The target is a DUF3108 domain-containing protein from the Flavobacteriaceae, or possibly one domain of it, and the binder is a 118-residue nanobody.

Target sequence: MKYFFLSILFFAFANSSYSQCSKFYPLQAGVKMELTTYDKKGKEVAIMSSTITEVRTDGNQQIATISSSMKDKKGKQLADSGYEIRCTGNLLSIDFKSMINAAMMEQYKDMDIEVSGTNVDLPSDLKVGDKLNDAQMDLKISLAGMPMNVKTEVKDREVIAKESITTPAGTFECYVITYSTSLKMGMTRTSNGKQWISEGVGLVKQEDYASNGQVNSSTVLTAFSK

Starting nanobody: QVQLQESGGGLVQAGGSLRLSCAASGSTFLYILRGWYRQAPGKEREFVAAIYRDEPDDYADSVKGRFTISRDNAKNTVYLQMNSLKPEDTAVYYCAVFDYVGPFGLYWGQGTQVTVSS

Modelled complex:
């Protein structure tokens, strides 16, 4: 009968593109997102538009390439960038090393740059109370053989809550992750942060905190399409 | 992209003063760090001073009490006031910005020469 045949076709389509480690971030070419950053006074300072330009398979990994463009509120170009997200089994990883792209390398063309470190990991099955892996990136910059070391660390990553977040892009059910960051480049600076991450969307909101606990900047998802 | 333009370098006698400027393209509120580094001939690039959004300024021990970092957010500019200059302050001074939002990046200016004669 017609309804039985249509049910079979519907099941085939329903199962065609789901991956366990892509539960939070949709690894689909053509996905677009817009993230807007505000200062501590609530003034808009930047808009980052990102597109997943390619999704490929390499062995047991899916690899998504993201192209990003950052502009101020007047539309002036601030930066172009890209990075890779890797998906293996139940683990999604943001590849820190891939964040150094050709446009940034042009600015450093007279310098030798070495990059090492870990990725930022996100398991697909989060629970409140989960502690997530640390991340670090080590950047060694040399001009005329004189090195300078820059180290960025993200530590104390913990899922602390589930919250509903409303932004211009919609209303999202989020897991809330707190963390600390440190920067070492001849001095040491440490700060605290918070991220809101939603299934099928990824990052919905992020806050960076001053040492007194006040919000220093916030970033929210202002547009999203699949 | 972030573009940085230093100015204010030059030749000065020991005990004198200079003020360096670093004009940045884009928003001053995107950056984790805005600061000054310097590199003398045959030496590694070293930290001089940093200014943060809402944290105390940082200074290298060798410049504390003589150098002051400051900013003018309306002009998107960071300054380094250098007083009581010594011959050992002779170096190329570089403005640096460490990007917080979006892709990771460390951006440098072209550098400005400071020469302190004895």
């Amino acid at each position: 009968m017609k309804y039985f045949f249509l049910s079979i076709l519907f099941f085939a389509f329903a199962n065609s593109s789901y991956s366990q480690c892509s539960k939070f971030y949709p690894l689909q070419a053509g996905v677009k997102m817009e993230l807007t950053t505000y200062d501590k006074k609530g003034k808009e300072v930047a808009i980052m538009s990102s597109t997943i330009t390619e999704v490929r398979t390499d062995g047991n990994q899916q690899i998504a390439t993201i192209s990003s463009s950052m502009k101020d509120k007047k539309g002036k170009q601030l930066a172009d960038s890209g990075y890779e997200i890797r998906c293996t089994g139940n683990l999604l990883s943001i590849d820190f090393k891939s964040m150094i792209n050709a446009a940034m390398m042009e600015q450093y063309k007279d310098m030798d740059i070495e990059v090492s470190g870990t990725n930022v990991d996100l398991p697909s099955d989060l629970k409140v109370g989960d502690k997530l892996n640390d991340a670090q990136m080590d950047l060694k910059i040399s001009l005329a053989g004189m090195p300078m070391n820059v180290k960025t660390e993200v530590k104390d990553r913990e899922v602390i809550a589930k919250e509903s977040i409303t932004t211009p892009a919609g209303t999202f059910e989020c897991y809330v992750i707190t963390y600390s960051t440190s920067l070492k480049m001849g001095m040491t600076r440490t700060s605290n942060g918070k991220q809101w991450i939603s299934e099928g969307v990824g990052l919905v909101k992020q806050e960076d905190y001053a040492s007194n606990g006040q919000v220093n900047s916030s970033t929210v998802l202002t547009a999203f399409s699949k | 992209q972030v573009q940085l333009q230093e100015s204010g370098g030059g030749l000065v006698q020991a005990g004198g003063s200079l003020r360096l400027s670093c004009a940045a393209s884009g928003s001053t509120f995107l950056y984790i760090l805005r600061g000054w580094y310097r590199q003398a001939p045959g030496k590694e690039r070293e930290f001089v001073a940093a200014i943060y959004r809402d944290e105390p300024d940082d200074y290298a021990d060798s410049v504390k009490g003589r150098f002051t970092i400051s900013r003018d957010n309306a002009k998107n500019t960071v300054y380094l006031q250098m007083n009581s200059l010594k011959p050992e302050d002779t170096a190329v001074y570089y403005c640096a910005v460490f990007d917080y939002v979006g892709p990771f990046g460390l951006y440098w200016g072209q550098g400005t020469q400071v020469t302190v004669s004895s």

The site spans strands bearing target Met148, Val150 and Leu183, a helical region from Phe96 to Tyr108, and loops carrying Met185 and Met187. Charged residues such as Lys40 and Arg189 also take part. The nanobody meets this surface with its three variable loops (the CDRs) and part of its framework. Numbering runs sequentially along each chain, with no antibody scheme.

All structures and outcomes here are computed predictions that no experiment has checked. Each trial edits the working design, meaning the best nanobody so far, and is compared with it.

Do Tyr52 to Phe and Asp57 to Ile in CDR2, with Phe104 to Ile in CDR3, do anything to binding?

Prediction: Yes, they strengthen it. Phe104 lay against target Met137 and Leu139, while Ile104 keeps Met137 and reaches Phe96 and Met99, a greasy patch that plausibly suits a branched side chain. Phe52 retains the old tyrosine's contact with target Arg189 and adds Met187. Position 57 has no lasting contact either way. No edit can take sole credit, and all three enter the working design.

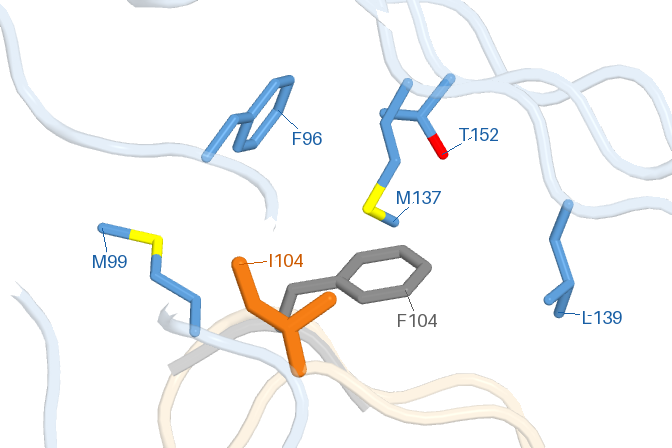
Phe104 to Ile near target Phe96, Met99, Met137 and Leu139, with the old side chain gray, the new one orange and target residues blue. In every panel, a dashed line is a polar contact in that particular model; only those that persist from model to model count as bonds in the text.

How does Phe98 to Tyr, in CDR3, change binding to the target?

Prediction: It boosts binding. The phenylalanine rested on target Leu183. The tyrosine does too, and it also touches Val150 and hydrogen bonds to Thr152. The likely benefit is that the ring keeps its nonpolar neighbors while the added hydroxyl finds a polar partner. Tyr98 joins the working design.

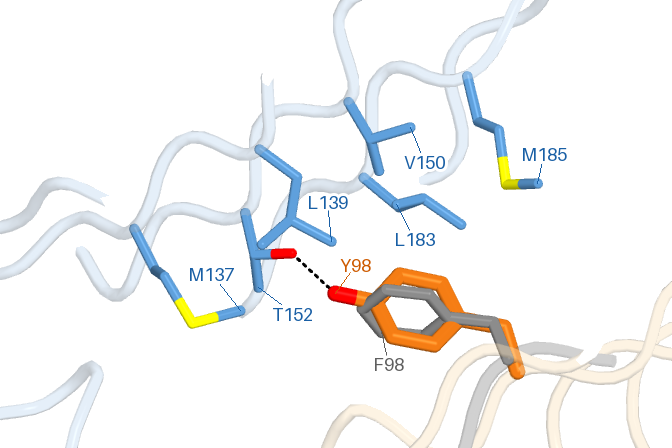
Phe98 to Tyr beside target Val150, Thr152 and Leu183.

Do Gly26 to Ser and Leu30 to Ser in CDR1, with Leu106 to Arg in CDR3, bring about stronger binding?

Prediction: No, binding weakens sharply. The variant cannot be placed reliably on the target, so its contacts are unknown. Gly26 and Leu30 only grazed the surface, but Leu106 sat against target Met104 and Met185. A charge between those methionines is a plausible culprit, though the serines may contribute. The edits are dropped.

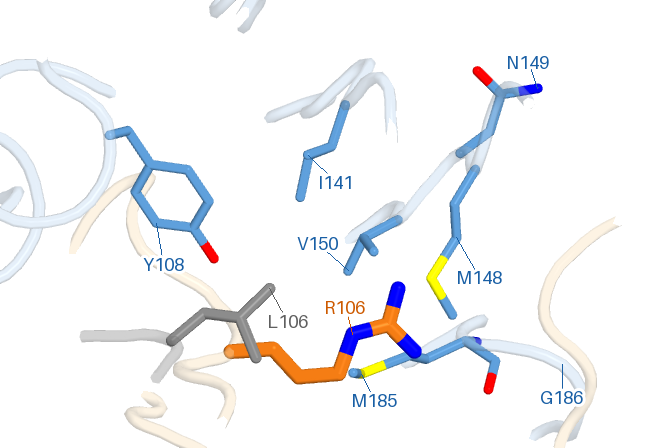
Leu106 to Arg, overlaid on the earlier pose, near target Tyr108, Val150 and Met185.

If we introduce Phe29 to Pro in CDR1, with Tyr100 to Arg and Pro103 to Thr in CDR3, should the binder improve?

Prediction: No, expect a decline. Tyr100 covered target Thr152, Thr181 and Leu183, whereas Arg100 finds no steady partner. Pro29 trades target Ala46 and Met70 for Val45 and Leu78. Thr103 also leaves Met70, meeting target Ser81 and Met99 and hydrogen bonding to Asn101. The lost ring contacts may outweigh that new bond, and the working design stays as it is.

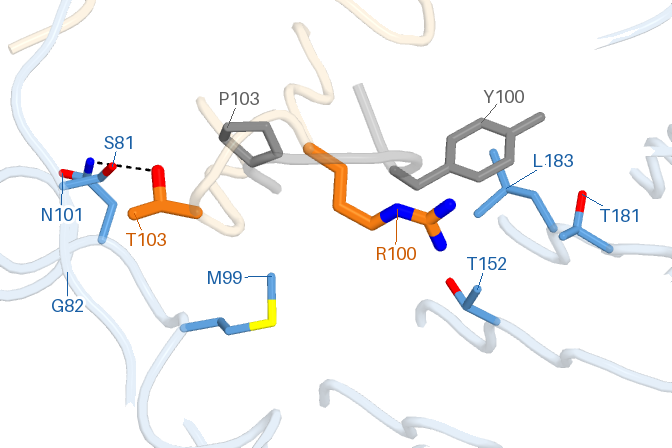
Pro103 to Thr and Tyr100 to Arg, with target Ser81, Asn101, Thr152, Thr181 and Leu183.

Do Ala96 to Trp, Ile104 to Asn and Tyr107 to Ser, all in CDR3, have any effect on binding?

Prediction: Yes, they weaken it greatly. No trustworthy pose emerges, so only the old contacts can guide us. Ile104 nestled among target Phe96, Met99, Ile100 and Met137, poor company for a polar asparagine. Tyr107 lay on target Ala103 and Met104 and hydrogen bonded to Asn101, a reach serine would struggle to match. Tryptophan also adds great bulk where Ala96 just brushed target Met185. Any of these could be responsible, and none is kept.

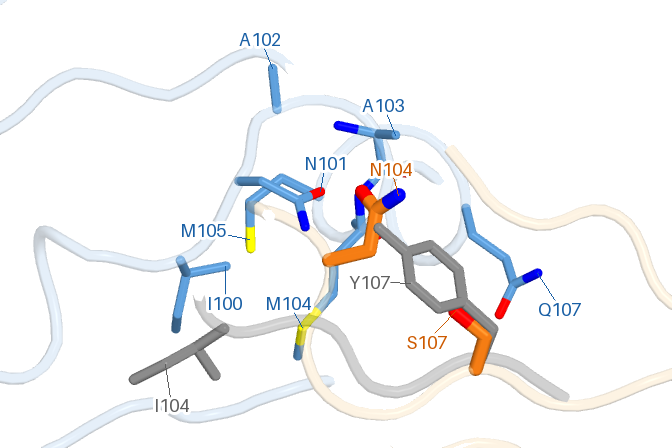
Ile104 to Asn and Tyr107 to Ser, overlaid on the earlier pose, near target Ile100, Asn101, Ala103 and Met104.

What does Leu106 to Val, in CDR3, do to binding?

Prediction: It erodes binding. Leucine touched target Met104 and Met185, and its backbone hydrogen bonded to Tyr108. Valine keeps Met185 and picks up Leu139 and Val150, but loses Met104 and that bond. Being hydrophobic is apparently not enough here, and leucine's length and shape seem to matter. Leu106 stays.

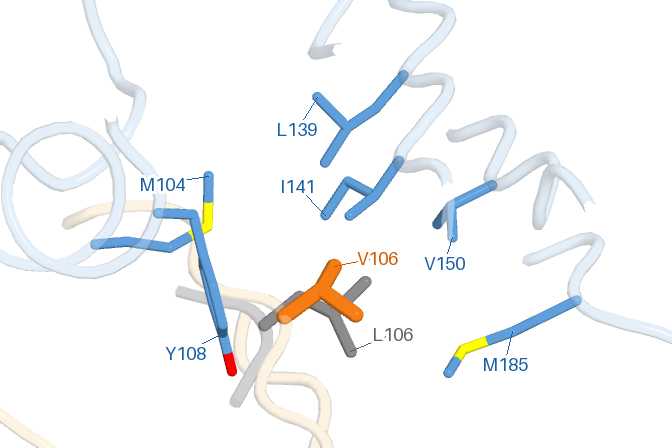
Leu106 to Val among target Met104, Tyr108, Leu139, Val150 and Met185.

Does Val101 to Leu, in CDR3, give stronger binding than the working design?

Prediction: No, binding is about the same. Valine skimmed target Gln206 and Asp208, and the longer leucine settles against Thr181. A nonpolar side chain may have little to gain in such polar surroundings. Val101 is retained.

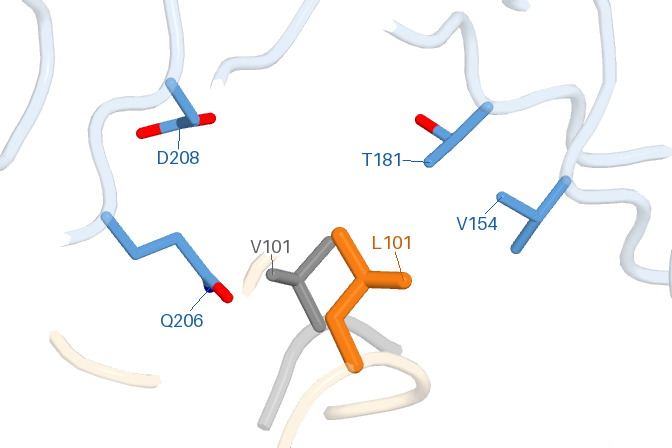
Val101 to Leu near target Thr181, Gln206 and Asp208.

Should we expect Ala96 to Leu, at the base of CDR3, to improve the binder?

Prediction: No, expect a steep decline. Alanine scarcely reached target Met185, while leucine presses against both Met148 and Met185. But the binder's Tyr37 and Leu106 lose their packing against Met185, and its Gln39 loses a hydrogen bond to the backbone of target Leu143. The larger side chain seems to crowd out its neighbors, which would also fit the earlier tryptophan variant. Ala96 stays.

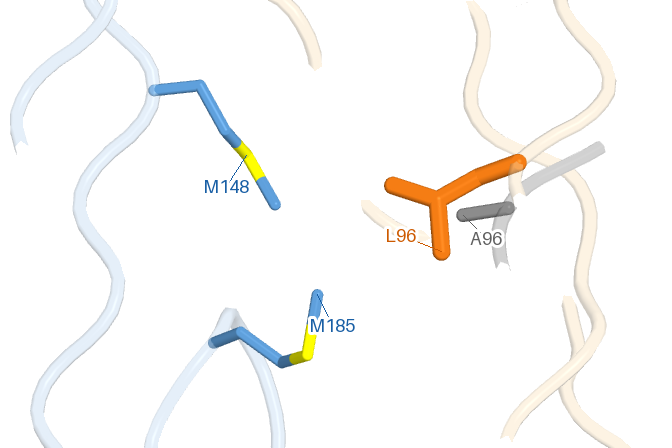
Ala96 to Leu next to target Met148 and Met185.

Do Glu55 to Asp and Pro56 to Asp in CDR2, with Ile104 to Val in CDR3, alter binding at all?

Prediction: Not really, the set is neutral. Asp56 keeps proline's contact with target Arg189 and adds a salt bridge, but the binder's Asp58 loses its own bridge to that arginine. Position 55 goes from faint contact to none that persists. Val104 holds target Ile100 and Met137 and gains Met104, while giving up Phe96, Met99 and isoleucine's backbone hydrogen bonds. Gains and losses may simply cancel, and the edits are not adopted.

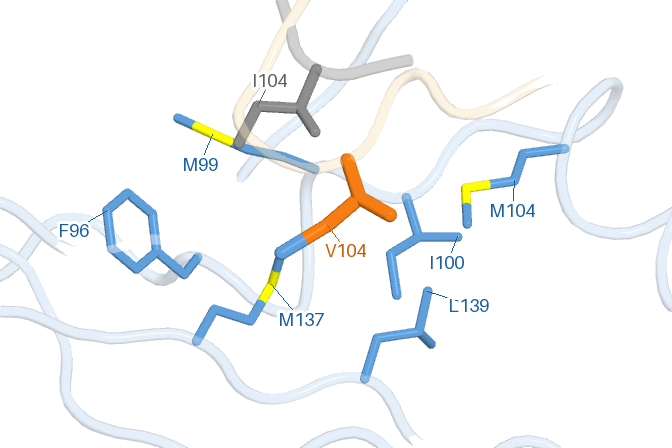
Ile104 to Val with target Phe96, Met99, Ile100, Met104 and Met137.

How is binding affected by Asp58 to Tyr in CDR2, with Tyr100 to His and Tyr107 to Arg in CDR3?

Prediction: It erodes badly. Tyr58 lies against target Met187 and Arg189 but cannot replace the salt bridge. His100 leaves the target's Thr152, Thr181 and Leu183 and only brushes Met70. Arg107 gives up target Asn101, Ala103 and Met104 for glancing contact with Gln107 and Tyr108. The nanobody also shifts position. Losing both CDR3 tyrosines could explain this, though the edits cannot be separated. All are discarded.

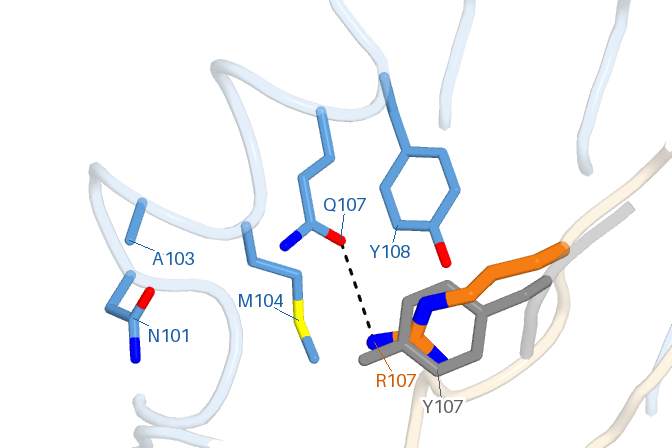
Tyr107 to Arg near target Asn101, Ala103, Met104, Gln107 and Tyr108.

Does Gly105 to Asp, in CDR3, lead to stronger binding?

Prediction: No, binding roughly matches the working design. Glycine hardly touched target Met104. Aspartate meets target Asn101 and hydrogen bonds to it, but the binder's Tyr107 loses its bond to the same residue. This looks like one partner replacing another, and Gly105 remains.

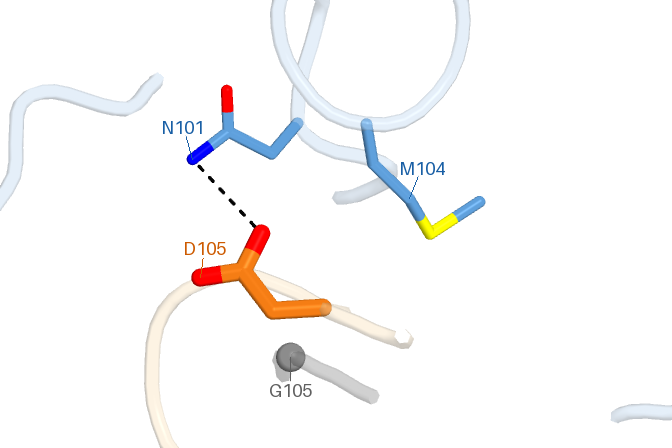
Gly105 to Asp beside target Asn101 and Met104.

If we make Leu30 to Lys, in CDR1, should the binder get better?

Prediction: No, expect a large decline. Leucine made only light contact with target Thr37 and Ser217, and lysine makes equally light contact with Asp39. Elsewhere, the binder's Trp108 loses a hydrogen bond to target Tyr108. These small changes do not explain so large a drop. Leu30 is kept.

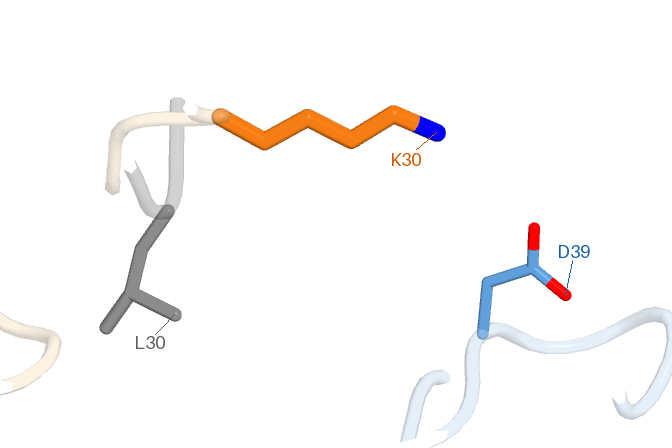
Leu30 to Lys near target Asp39, with the old binder overlaid on the new pose.

Do Arg53 to Ile in CDR2, with Tyr98 to Leu and Ile104 to Val in CDR3, make a difference to binding?

Prediction: Yes, they weaken it severely. Ile53 loses arginine's hydrogen bond to target Ser217 and barely reaches Asn216. Leu98 keeps target Leu183 but loses Val150 and the bond to Thr152. Val104 contacts just Ile100 and Ala103 of the target, and the binder moves on the site. Since Val104 also appeared in a neutral set, suspicion leans toward the other edits, each of which removes a hydrogen-bonding side chain. The working design is unchanged.

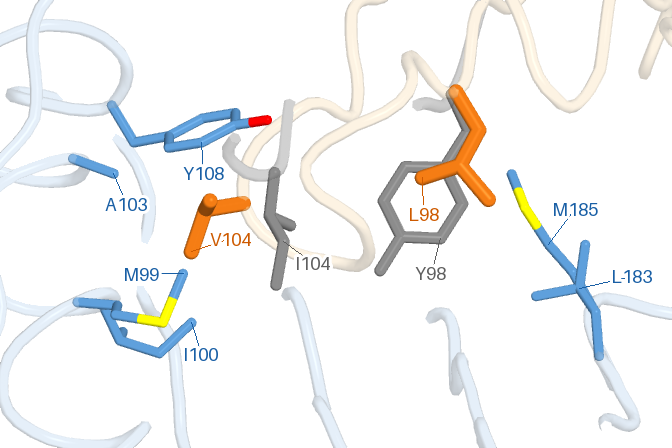
Ile104 to Val and Tyr98 to Leu near target Ile100, Ala103 and Leu183, with the old binder overlaid on the new pose.

What happens to binding with Ser27 to Ile in CDR1, plus Asp54 to Leu and Glu55 to Trp in CDR2?

Prediction: It falls off steeply. Leu54 forfeits the salt bridge to target Lys40, and Ile27 loses serine's slight touch on Leu78. Where Glu55 grazed target Ala210 and Ser211, Trp55 lands on Leu183 and Arg189. The pose changes, and the binder's Phe52 loses Arg189. The tryptophan may be competing for an occupied surface, though its effect is not isolated. These edits are left out.

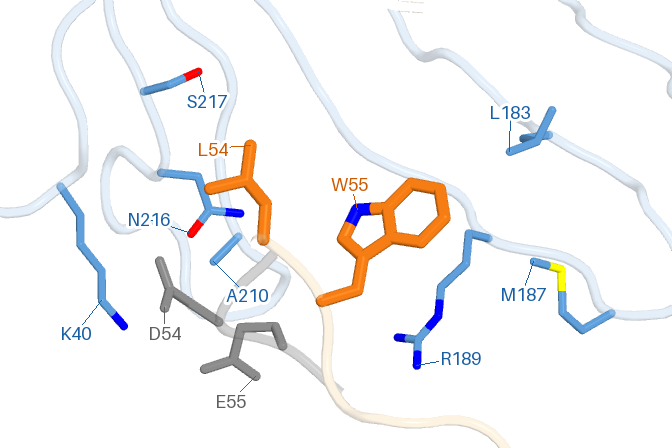
Glu55 to Trp and Asp54 to Leu with target Lys40, Leu183, Arg189 and Asn216.

The best design overall carries Tyr52 to Phe, Asp57 to Ile, Phe98 to Tyr and Phe104 to Ile. It is predicted to bind far better than the starting nanobody, with a confidently modelled interface.

Final nanobody: QVQLQESGGGLVQAGGSLRLSCAASGSTFLYILRGWYRQAPGKEREFVAAIFRDEPIDYADSVKGRFTISRDNAKNTVYLQMNSLKPEDTAVYYCAVYDYVGPIGLYWGQGTQVTVSS

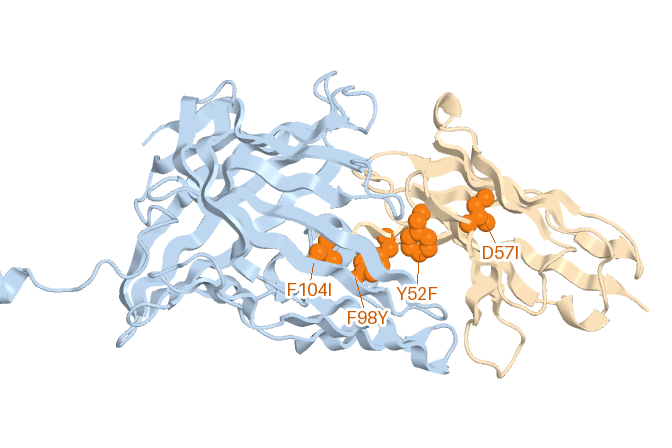
The whole final complex, with the target pale blue, the binder pale orange and the side chains that differ from the start as orange spheres.

For this target, the predictions favor a CDR3 that fits closely against a methionine-rich surface. The clearest single gain is tyrosine at binder position 98, which pairs nonpolar contact with a hydrogen bond to target Thr152. Leucine is preferred at 106, between target Met104 and Met185. Position 96 is best left small, leaving room for the framework's Tyr37 to meet Met185. Evidence from grouped edits also supports a branched hydrophobic residue at 104 and tyrosines at 100 and 107.

In CDR2, the favored design sets Phe52 against target Met187 and Arg189, and keeps the binder's Arg53, Asp54 and Asp58 paired with target Ser217, Lys40 and Arg189, respectively. The predictions argue against bulk at binder position 96, valine at 106 and lysine at 30, and more tentatively against polar or charged replacements at 100, 104, 106 and 107. They also suggest that a new contact offers little when it displaces one the binder already makes.